# Designing a nanobody against a nucleotidyl transferase domain

How does a binder cover exposed hydrophobic side chains while satisfying the hydroxyls, charges and backbone groups between them? That is the problem posed by a surface of helix, strand and loop on the target, a polymerase nucleotidyl transferase domain-containing protein. All structures and binding effects here are computed, not measured.

Target sequence: MKVDLTSLMAELKEGLQTLYGDRLKGLYLFGSYARHEADEESDVDVLVVLDRVDNYSQEIDRTGQMVSVLSLEHGVTISRVFATEQRWLEDQTMFFLNVREEAVPV

Starting nanobody (VHH): QLQLVESGGGLVQAGGSMRLSCAASGFKSNADTGWHRQAPGKQRELVAKIDGDDSTSDDSVKGRFTISRDNTKNTVYLQMNSLKVEDTAVYYCAALIGLGGRAKLYWGQGTQVTVSS

Structure prediction before any mutation:
């Protein structure tokens, strides 16, 4: 089953902008969809950049219903990672080095 | 082992009714669950979903299809009434299973529903 990625990303961005307002500093697609290597089993991997992340699990919980609704509607698992703007720009771990290399702005 | 198994599909005359079942094994049935369908030559579409006690259905089937859950049987149902030829499709259940940010969408194998005029 083929994912309508354009529609999904637009809906996700709109939902995150409503939820976070000015706290939302960026939204990026990464992983196999960003590399054009996705298959029917692939997650849609997104990086949500916020002004601050004081409690990571709280941001998971805060976005949970929206992500669940979109996942069911579009028939795909959406995997989300949160980072501060500083970590997105400056973190030198392999995860962020790799994501910065492949990420596509939403 | 996580499994979703659909049953209840088959041949039915227009105007008739049918109930599909999605039985879950390997997890609790309180997962957010939806029914999708795919008609020949069409894109797959969500027709109904249930999250917690809240259920919704697509406008094209509103008033005719009802999704429900029986937690004692680990089963989600799709009751389809006043069936039309255009409801002919393979019906798939899907459930979002897992904790927090690690939840993953799982699919059944699908069940054919054929509505004859």
């Amino acid at each position: 089953m083929k994912v309508d990625l354009t529609s999904l990303m637009a809906e996700l961005k709109e939902g995150l902008q409503t939820l976070y307002g000015d706290r939302l500093k960026g939204l990026y697609l990464f992983g196999s969809y960003a590399r054009h290597e996705a298959d029917e089993e692939s997650d849609v991997d997104v990086l949500v950049v916020l002004d601050r992340v004081d409690n990571y699990s709280q941001e998971i919980d805060r976005t949970g219903q929206m992500v669940s609704v979109l996942s069911l509607e579009h028939g795909v698992t959406i995997s989300r990672v949160f980072a501060t703007e500083q970590r997105w720009l400056e973190d030198q771990t392999m995860f962020f080095l790799n994501v910065r290399e492949e990420a596509v702005p939403v | 082992q996580l499994q979703l198994v659909e049953s209840g599909g088959g041949l039915v005359q227009a105007g008739g009714s049918m109930r599909l079942s999605c039985a879950a094994s390997g997890f609790k049935s309180n997962a957010d669950t939806g029914w999708h369908r795919q008609a020949p030559g069409k894109q797959r579409e969500l027709v109904a979903k249930i999250d917690g006690d809240d259920s919704t259905s697509d406008d094209s089937v509103k008033g005719r299809f009802t999704i429900s859950r029986d937690n004692t049987k680990n089963t989600v149902y799709l009751q389809m009434n006043s069936l039309k030829v255009e409801d002919t499709a393979v019906y798939y259940c899907a459930a979002l299973i897992g904790l927090g940010g690690r939840a993953k969408l799982y699919w059944g194998q699908g069940t054919q529903v054929t509505v004859s005029s």

Numbering is sequential along each chain, with no antibody scheme. Every mutation is in the binder, and each design is compared with the baseline, the best design so far.

## G101N

Problem: Should G101N go into affinity maturation?

Solution: It is optional; predicted binding is about the same. In CDR3, G101 only grazes target I60 and R80, whereas asparagine rests against I60. That contact brings no clear benefit, so the starting design remains the baseline.

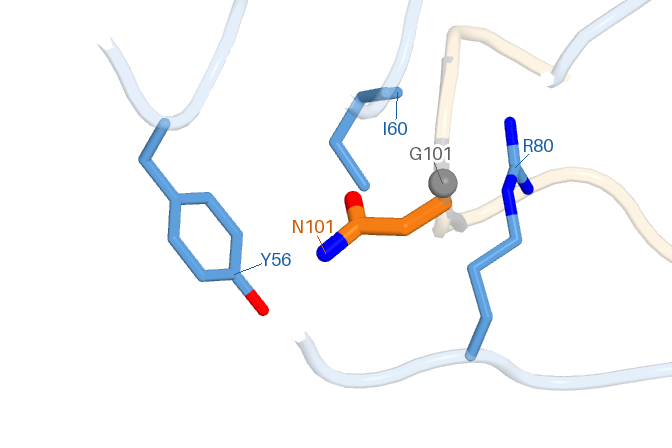
G101N near target Y56, I60 and R80, with the old side chain gray, the new one orange and target residues blue. Dashes in these pictures mark polar contacts in a single prediction; the text follows the consensus of the predictions, so the two can differ.

## L96V+G101N+L105V

Problem: Is L96V+G101N+L105V expected to bind better or worse than the baseline?

Solution: Better; predicted binding improves, and this becomes the baseline. In CDR3, V96 keeps leucine's contact with target S68 and adds L72. V105 trades target G75 for S71, retaining V76 and its backbone hydrogen bond to T77, while N101 again meets target I60. In CDR2, binder K49 gains target E73 and binder D51 gains target V69. Since G101N alone is neutral, the shorter valines plausibly seat the binder closer, though their effects cannot be separated.

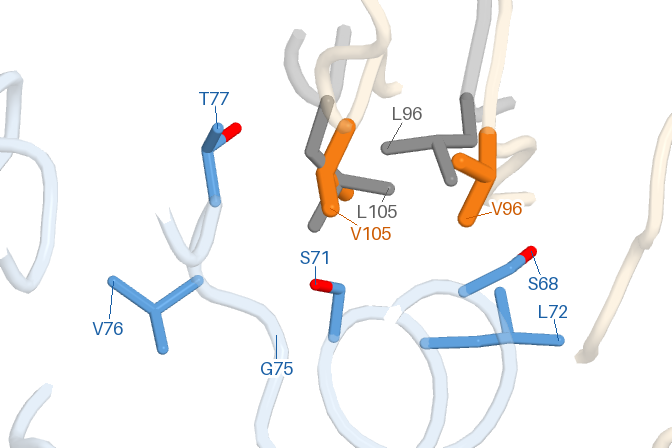
L96V and L105V beside target S68, S71, L72, V76 and T77.

## V96Y

Problem: Should V96Y bind the target worse than the baseline?

Solution: Yes, it is predicted to bind far worse, so valine stays. V96 lies against target S68 and L72, and with tyrosine the binder cannot be placed reliably. The ring is probably too bulky for this spot against the helix.

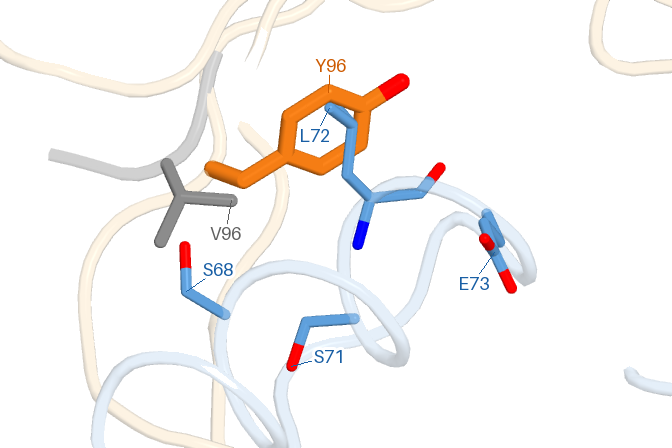
V96Y overlaid on the baseline pose, near target S68, S71 and L72.

## D32Y+A94F

Problem: How should D32Y+A94F affect complex formation?

Solution: It is predicted to be strongly disfavored, and the baseline stands. In CDR1, D32 hydrogen-bonds to target S68, while A94 in CDR3 brushes target L72. The variant has no dependable bound structure, so crowding by either ring is only a guess.

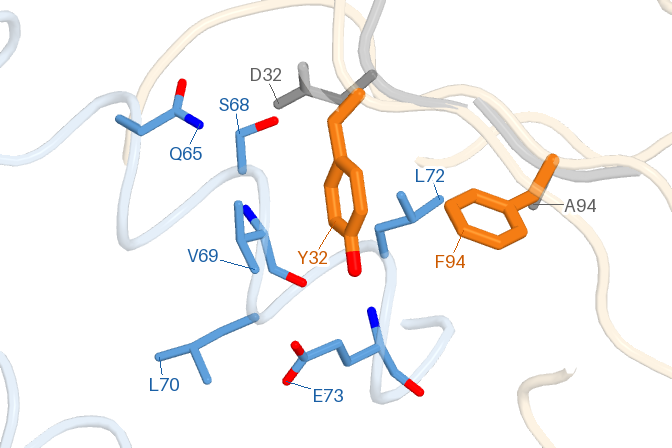
D32Y+A94F overlaid on the baseline pose, near target S68, V69 and L72.

## K49W+G100Y+V105Y

Problem: Would K49W+G100Y+V105Y bind any differently from the baseline?

Solution: Yes, far more weakly in the prediction, so it is dropped. Binder K49 touches target V69 and L72 and forms a salt bridge with E73, which tryptophan cannot make. V105 fits against target S71 and V76, and G100 in CDR3 skims target I60 and R80. The aromatics may overfill these sites, but no trustworthy pose shows which matters.

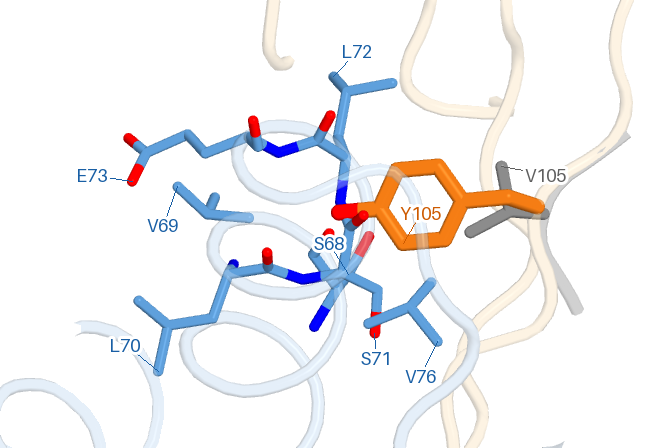
V105Y overlaid on the baseline pose, near target S71, L72 and V76.

## D32P+T33Q

Problem: Does D32P+T33Q retain, exceed or fall short of the baseline's predicted binding?

Solution: It is predicted to exceed it, and both CDR1 mutations carry forward. P32 gives up the hydrogen bond to target S68 and only brushes S68 and L72. Q33, like threonine, scarcely reaches target L72, and binder D51 loses target V69. These contacts do not explain the gain; proline might help by stiffening the loop.

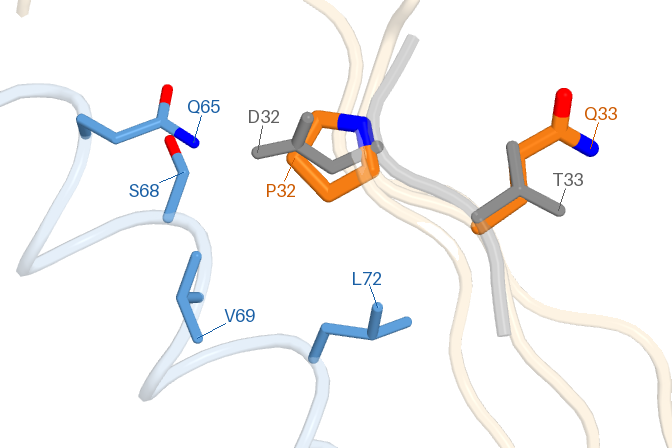
D32P+T33Q beside target Q65, S68, V69 and L72.

## G34L+A95I

Problem: Does G34L+A95I belong in affinity maturation?

Solution: No; it severely undermines predicted binding. G34 in CDR1 and A95 in CDR3 both make only slight contact with target L72, and enlarging them leaves no reliable pose. Slight contact may not mean spare room.

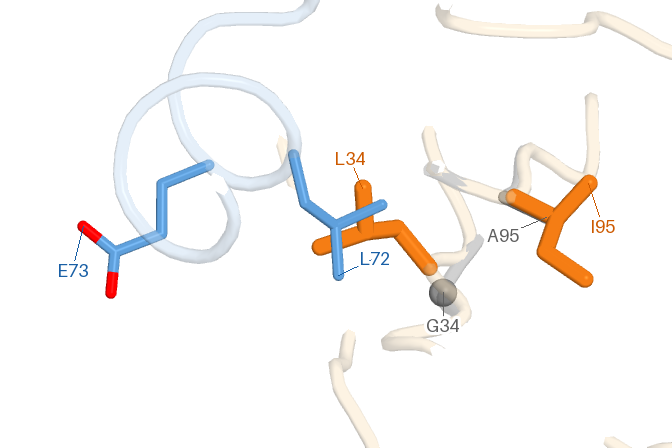
G34L+A95I overlaid on the baseline pose, near target L72 and E73.

## P32F+D51Q+A94F

Problem: If I order P32F+D51Q+A94F, should I expect better or worse binding?

Solution: Far worse; predicted binding drops sharply, and the baseline stays. Binder D51 hydrogen-bonds to target Q65, while P32 and A94 lightly touch target L72. The variant's placement is uncertain, so either ring bulk or a disturbed hydrogen bond could be responsible.

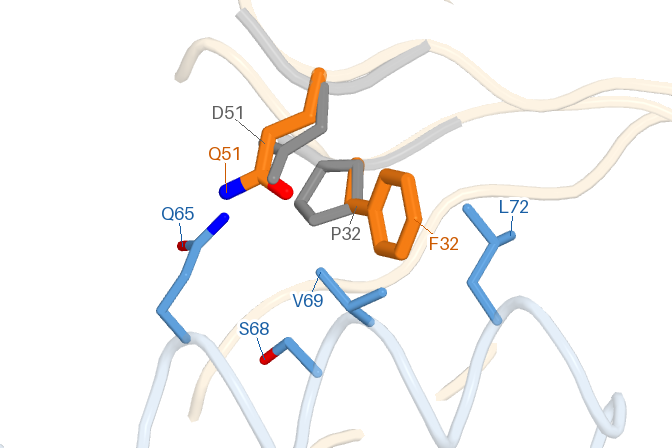
P32F and D51Q overlaid on the baseline pose, near target Q65, S68 and L72.

## N101L

Problem: Is N101L likely to bind worse than the baseline?

Solution: No, it is predicted to bind about the same, and N101 stays. Asparagine contacts target I60; leucine also reaches Y56, R80 and F82, and hydrogen-bonds to R80 through its backbone. Binder R102 gains target T77 and a salt bridge with D43, and binder D51 regains target V69. The richer contacts do not account for the flat result.

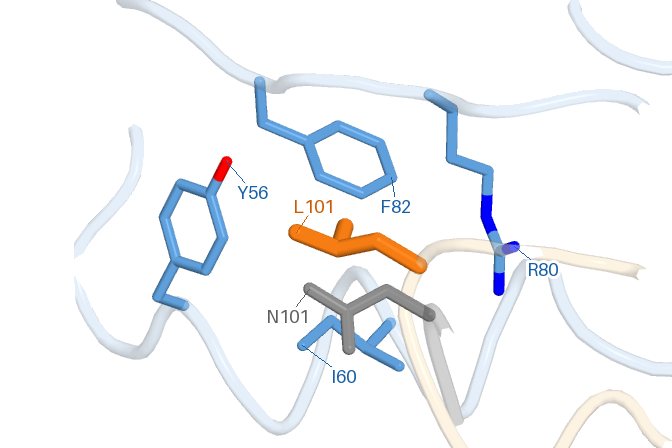
N101L among target Y56, I60, R80 and F82.

## K49Y+A94I

Problem: What does K49Y+A94I do to complex formation?

Solution: It is predicted to leave it essentially unaffected, so neither mutation is kept. Y49 loses the salt bridge to target E73 but still touches E73 and L72, and adds V69. I94 settles against target L72, which alanine hardly reaches. Binder V105 and W107 gain target G75 and M1, respectively. Added packing may offset the lost charge pair.

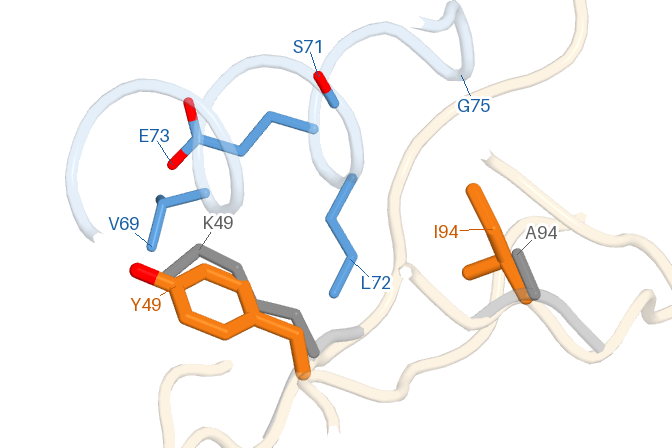
K49Y+A94I beside target V69, L72 and E73.

## G34Y+D51F+V96S

Problem: Would G34Y+D51F+V96S change how well the binder holds the target?

Solution: Yes, modelled binding is much weaker, and the design is discarded. No credible pose emerges. Phenylalanine cannot replace D51's hydrogen bond to target Q65, and serine offers target L72 less hydrophobic surface than V96 does. Tyrosine also adds bulk where G34 grazes that leucine. Any of these could contribute.

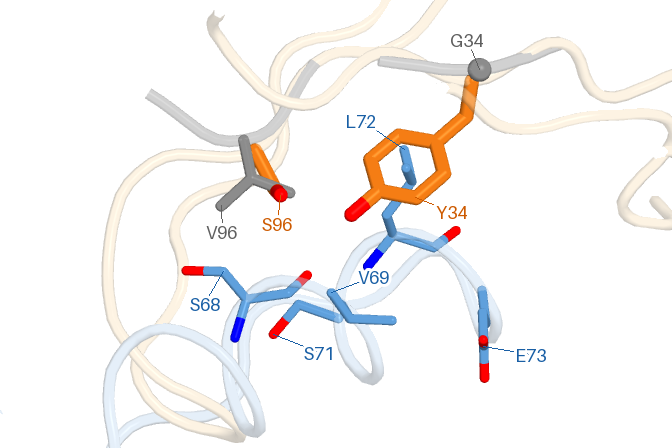
G34Y and V96S overlaid on the baseline pose, near target S68, S71 and L72.

## G34V+K49H+V105S

Problem: Does G34V+K49H+V105S match, exceed or fall short of the baseline?

Solution: Its predicted binding falls far short, and the baseline holds. Without a reliable pose, the causes are conjecture. V34 may crowd target L72, and a mostly neutral H49 is a poor salt-bridge partner for target E73. Serine may also weaken the packing that V105 provides against target S71 and V76.

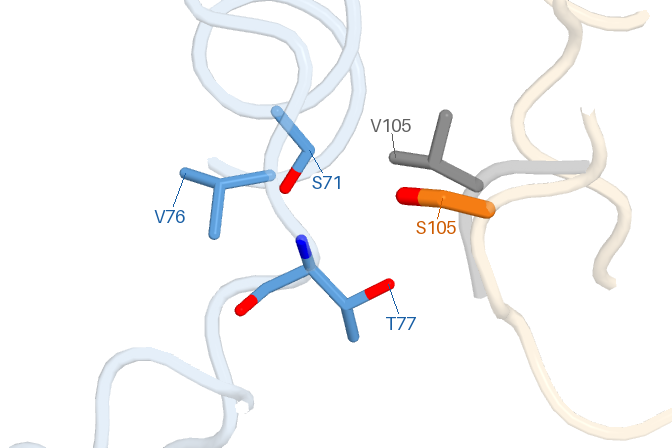
V105S overlaid on the baseline pose, near target S71, V76 and T77.

## V96F+A103I

Problem: Should V96F+A103I advance to affinity maturation?

Solution: No; computed binding is far worse. V96 nestles against target S68, S71 and L72, while A103, also in CDR3, skims target S68 and T77. The new contacts are uncertain, but the result echoes V96Y and suggests that the ring fits poorly.

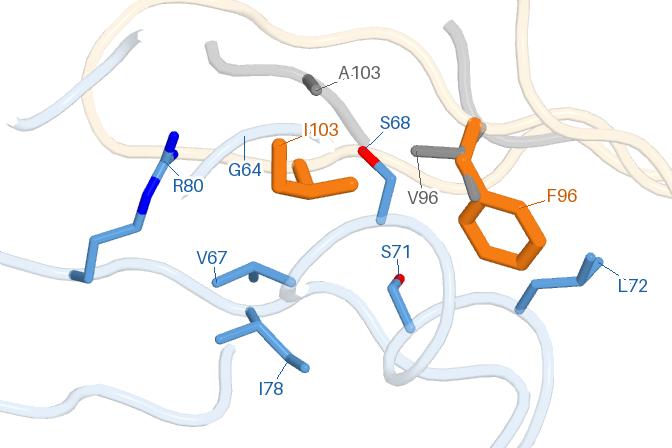
V96F+A103I near target V67, S68, S71, L72 and I78.

## D51N+V96W+G100F

Problem: Before ordering D51N+V96W+G100F, should I expect it to bind better or worse?

Solution: Much worse by prediction, so it is set aside. N51 removes the charge beside target Q65, F100 adds bulk near target I60 and R80, and W96 puts a large ring where valine meets target L72. The pose is unresolved; V96Y makes tryptophan a suspect without clearing the others.

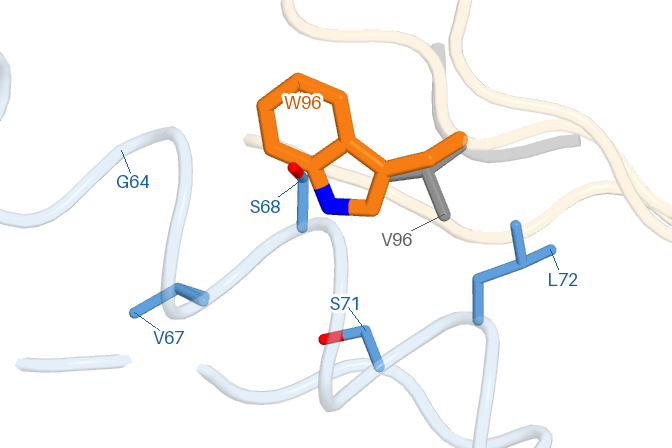
V96W near target V67, S68, S71 and L72.

## G34Y+K49R

Problem: In choosing what to keep, should we expect G34Y+K49R to bind worse?

Solution: Yes, predicted binding is far worse, and it is not kept. The binder finds no convincing placement. Arginine could in principle preserve K49's salt bridge to target E73, so suspicion leans toward tyrosine replacing the tiny G34 beside target L72.

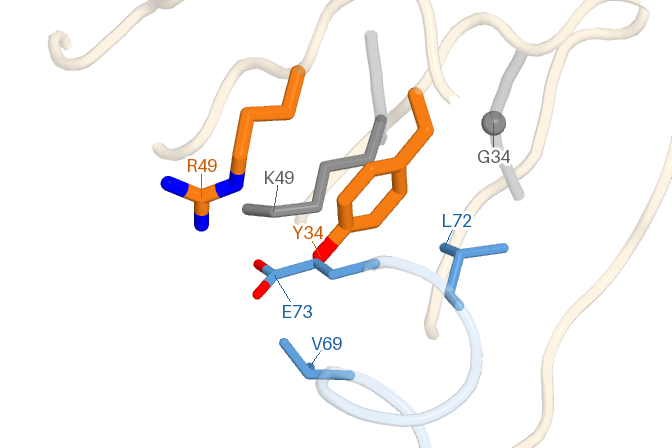
G34Y+K49R near target V69, L72 and E73.

## K49M+A103D

Problem: What is the expected effect of K49M+A103D on complex formation?

Solution: It is predicted to be disfavored, leaving the baseline unchanged. M49 touches target V69 and L72 but loses the E73 salt bridge. Unlike the loosely engaged alanine, D103 lies against target V67 and S68, hydrogen-bonds to S68, pairs with R80, and bonds through its backbone to S71 and I78. Binder P32 gains target S68, and binder N101 trades target I60 for hydrogen bonds to S79 and R80. Losing lysine's charge pair, or stripping water from aspartate, may outweigh these gains.

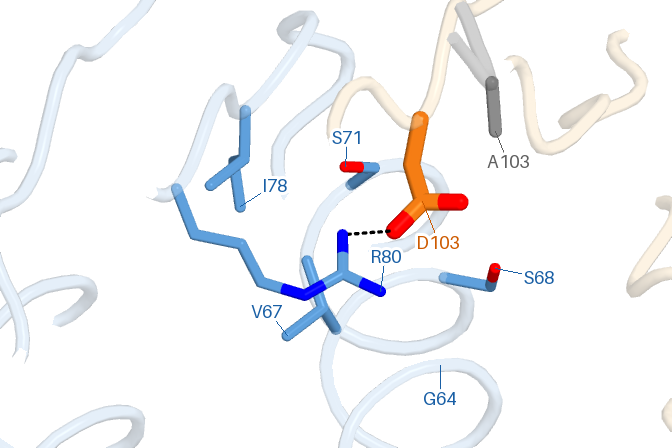
A103D among target V67, S68, S71, I78 and R80.

## D51Q+V96Y

Problem: Would D51Q+V96Y bind differently from the baseline?

Solution: Yes, it is predicted to bind far more weakly and is dropped. Q51 shifts its hydrogen bond from target Q65 to S68. Y96 keeps target S68 and S71 but loses L72, and binder V105 loses target V76. This supports the idea that a ring at binder position 96 disrupts hydrophobic packing.

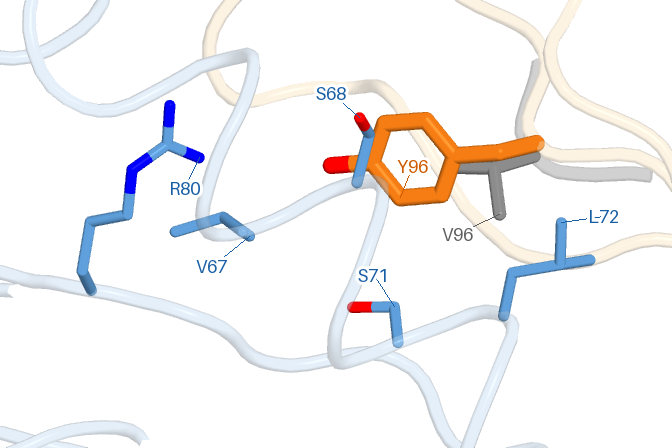
V96Y beside target S68, S71 and L72.

## K104V

Problem: Does K104V retain, exceed or fall short of the baseline's computed binding?

Solution: It is predicted to exceed it by far and becomes the baseline. In CDR3, K104 forms a salt bridge with target D43 and leans on T77, whereas valine merely brushes T77. Binder N30 gains a backbone hydrogen bond to target Q65, and binder P32 gains target S68 and V69, although binder N101 loses target I60. Valine favors an extended backbone and may help CDR3 lie along the target strand, with binder R102 pairing with target D43 instead.

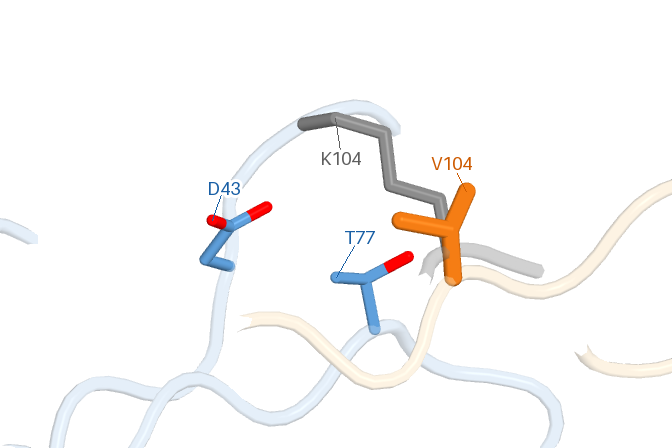
K104V beside target D43 and T77.

## The resulting design

The best design overall carries D32P+T33Q+L96V+G101N+K104V+L105V and is predicted to bind far better than the start, with a confidently modelled interface.

Final sequence: QLQLVESGGGLVQAGGSMRLSCAASGFKSNAPQGWHRQAPGKQRELVAKIDGDDSTSDDSVKGRFTISRDNTKNTVYLQMNSLKVEDTAVYYCAAVIGLGNRAVVYWGQGTQVTVSS

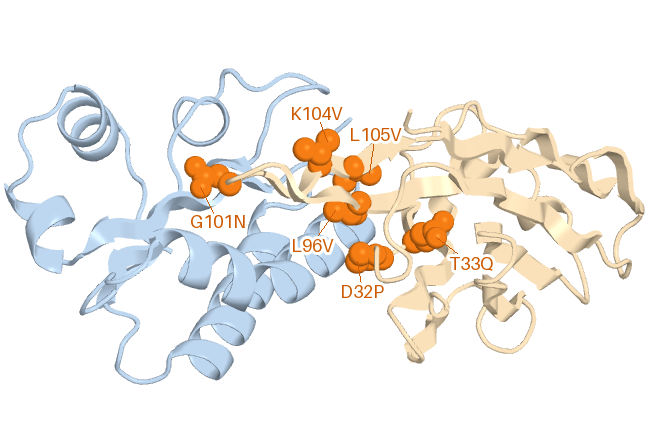
The whole final complex, with the target pale blue, the binder pale orange and the mutated side chains as orange spheres.

## What does this target want from a binder?

The predictions favor compact side chains against the target helix around S68 and L72, here binder P32, A103, V96 and V105. Backbone hydrogen bonds from binder N101, A103 and V105 hold CDR3 along target R80, I78 and T77. Binder position 101 accepts glycine, asparagine or leucine, while 104 strongly prefers valine to lysine.

Polar partners surround this core. Binder K49 pairs with target E73, binder R102 with target D43, and binder D51 with target Q65, although tyrosine at 49 is tolerated alongside A94I. In the framework, H36 hydrogen-bonds to the backbone of target L72, and W107 covers target G75.

The predictions argue against aromatics at binder position 96, most directly tyrosine. They also disfavor every design that enlarges binder G34, replaces D51 or A103, or puts a ring at 32, 94 or 100, though these changes appear only in combinations. Overall, they favor a close fit of small side chains over added bulk or extra contacts alone.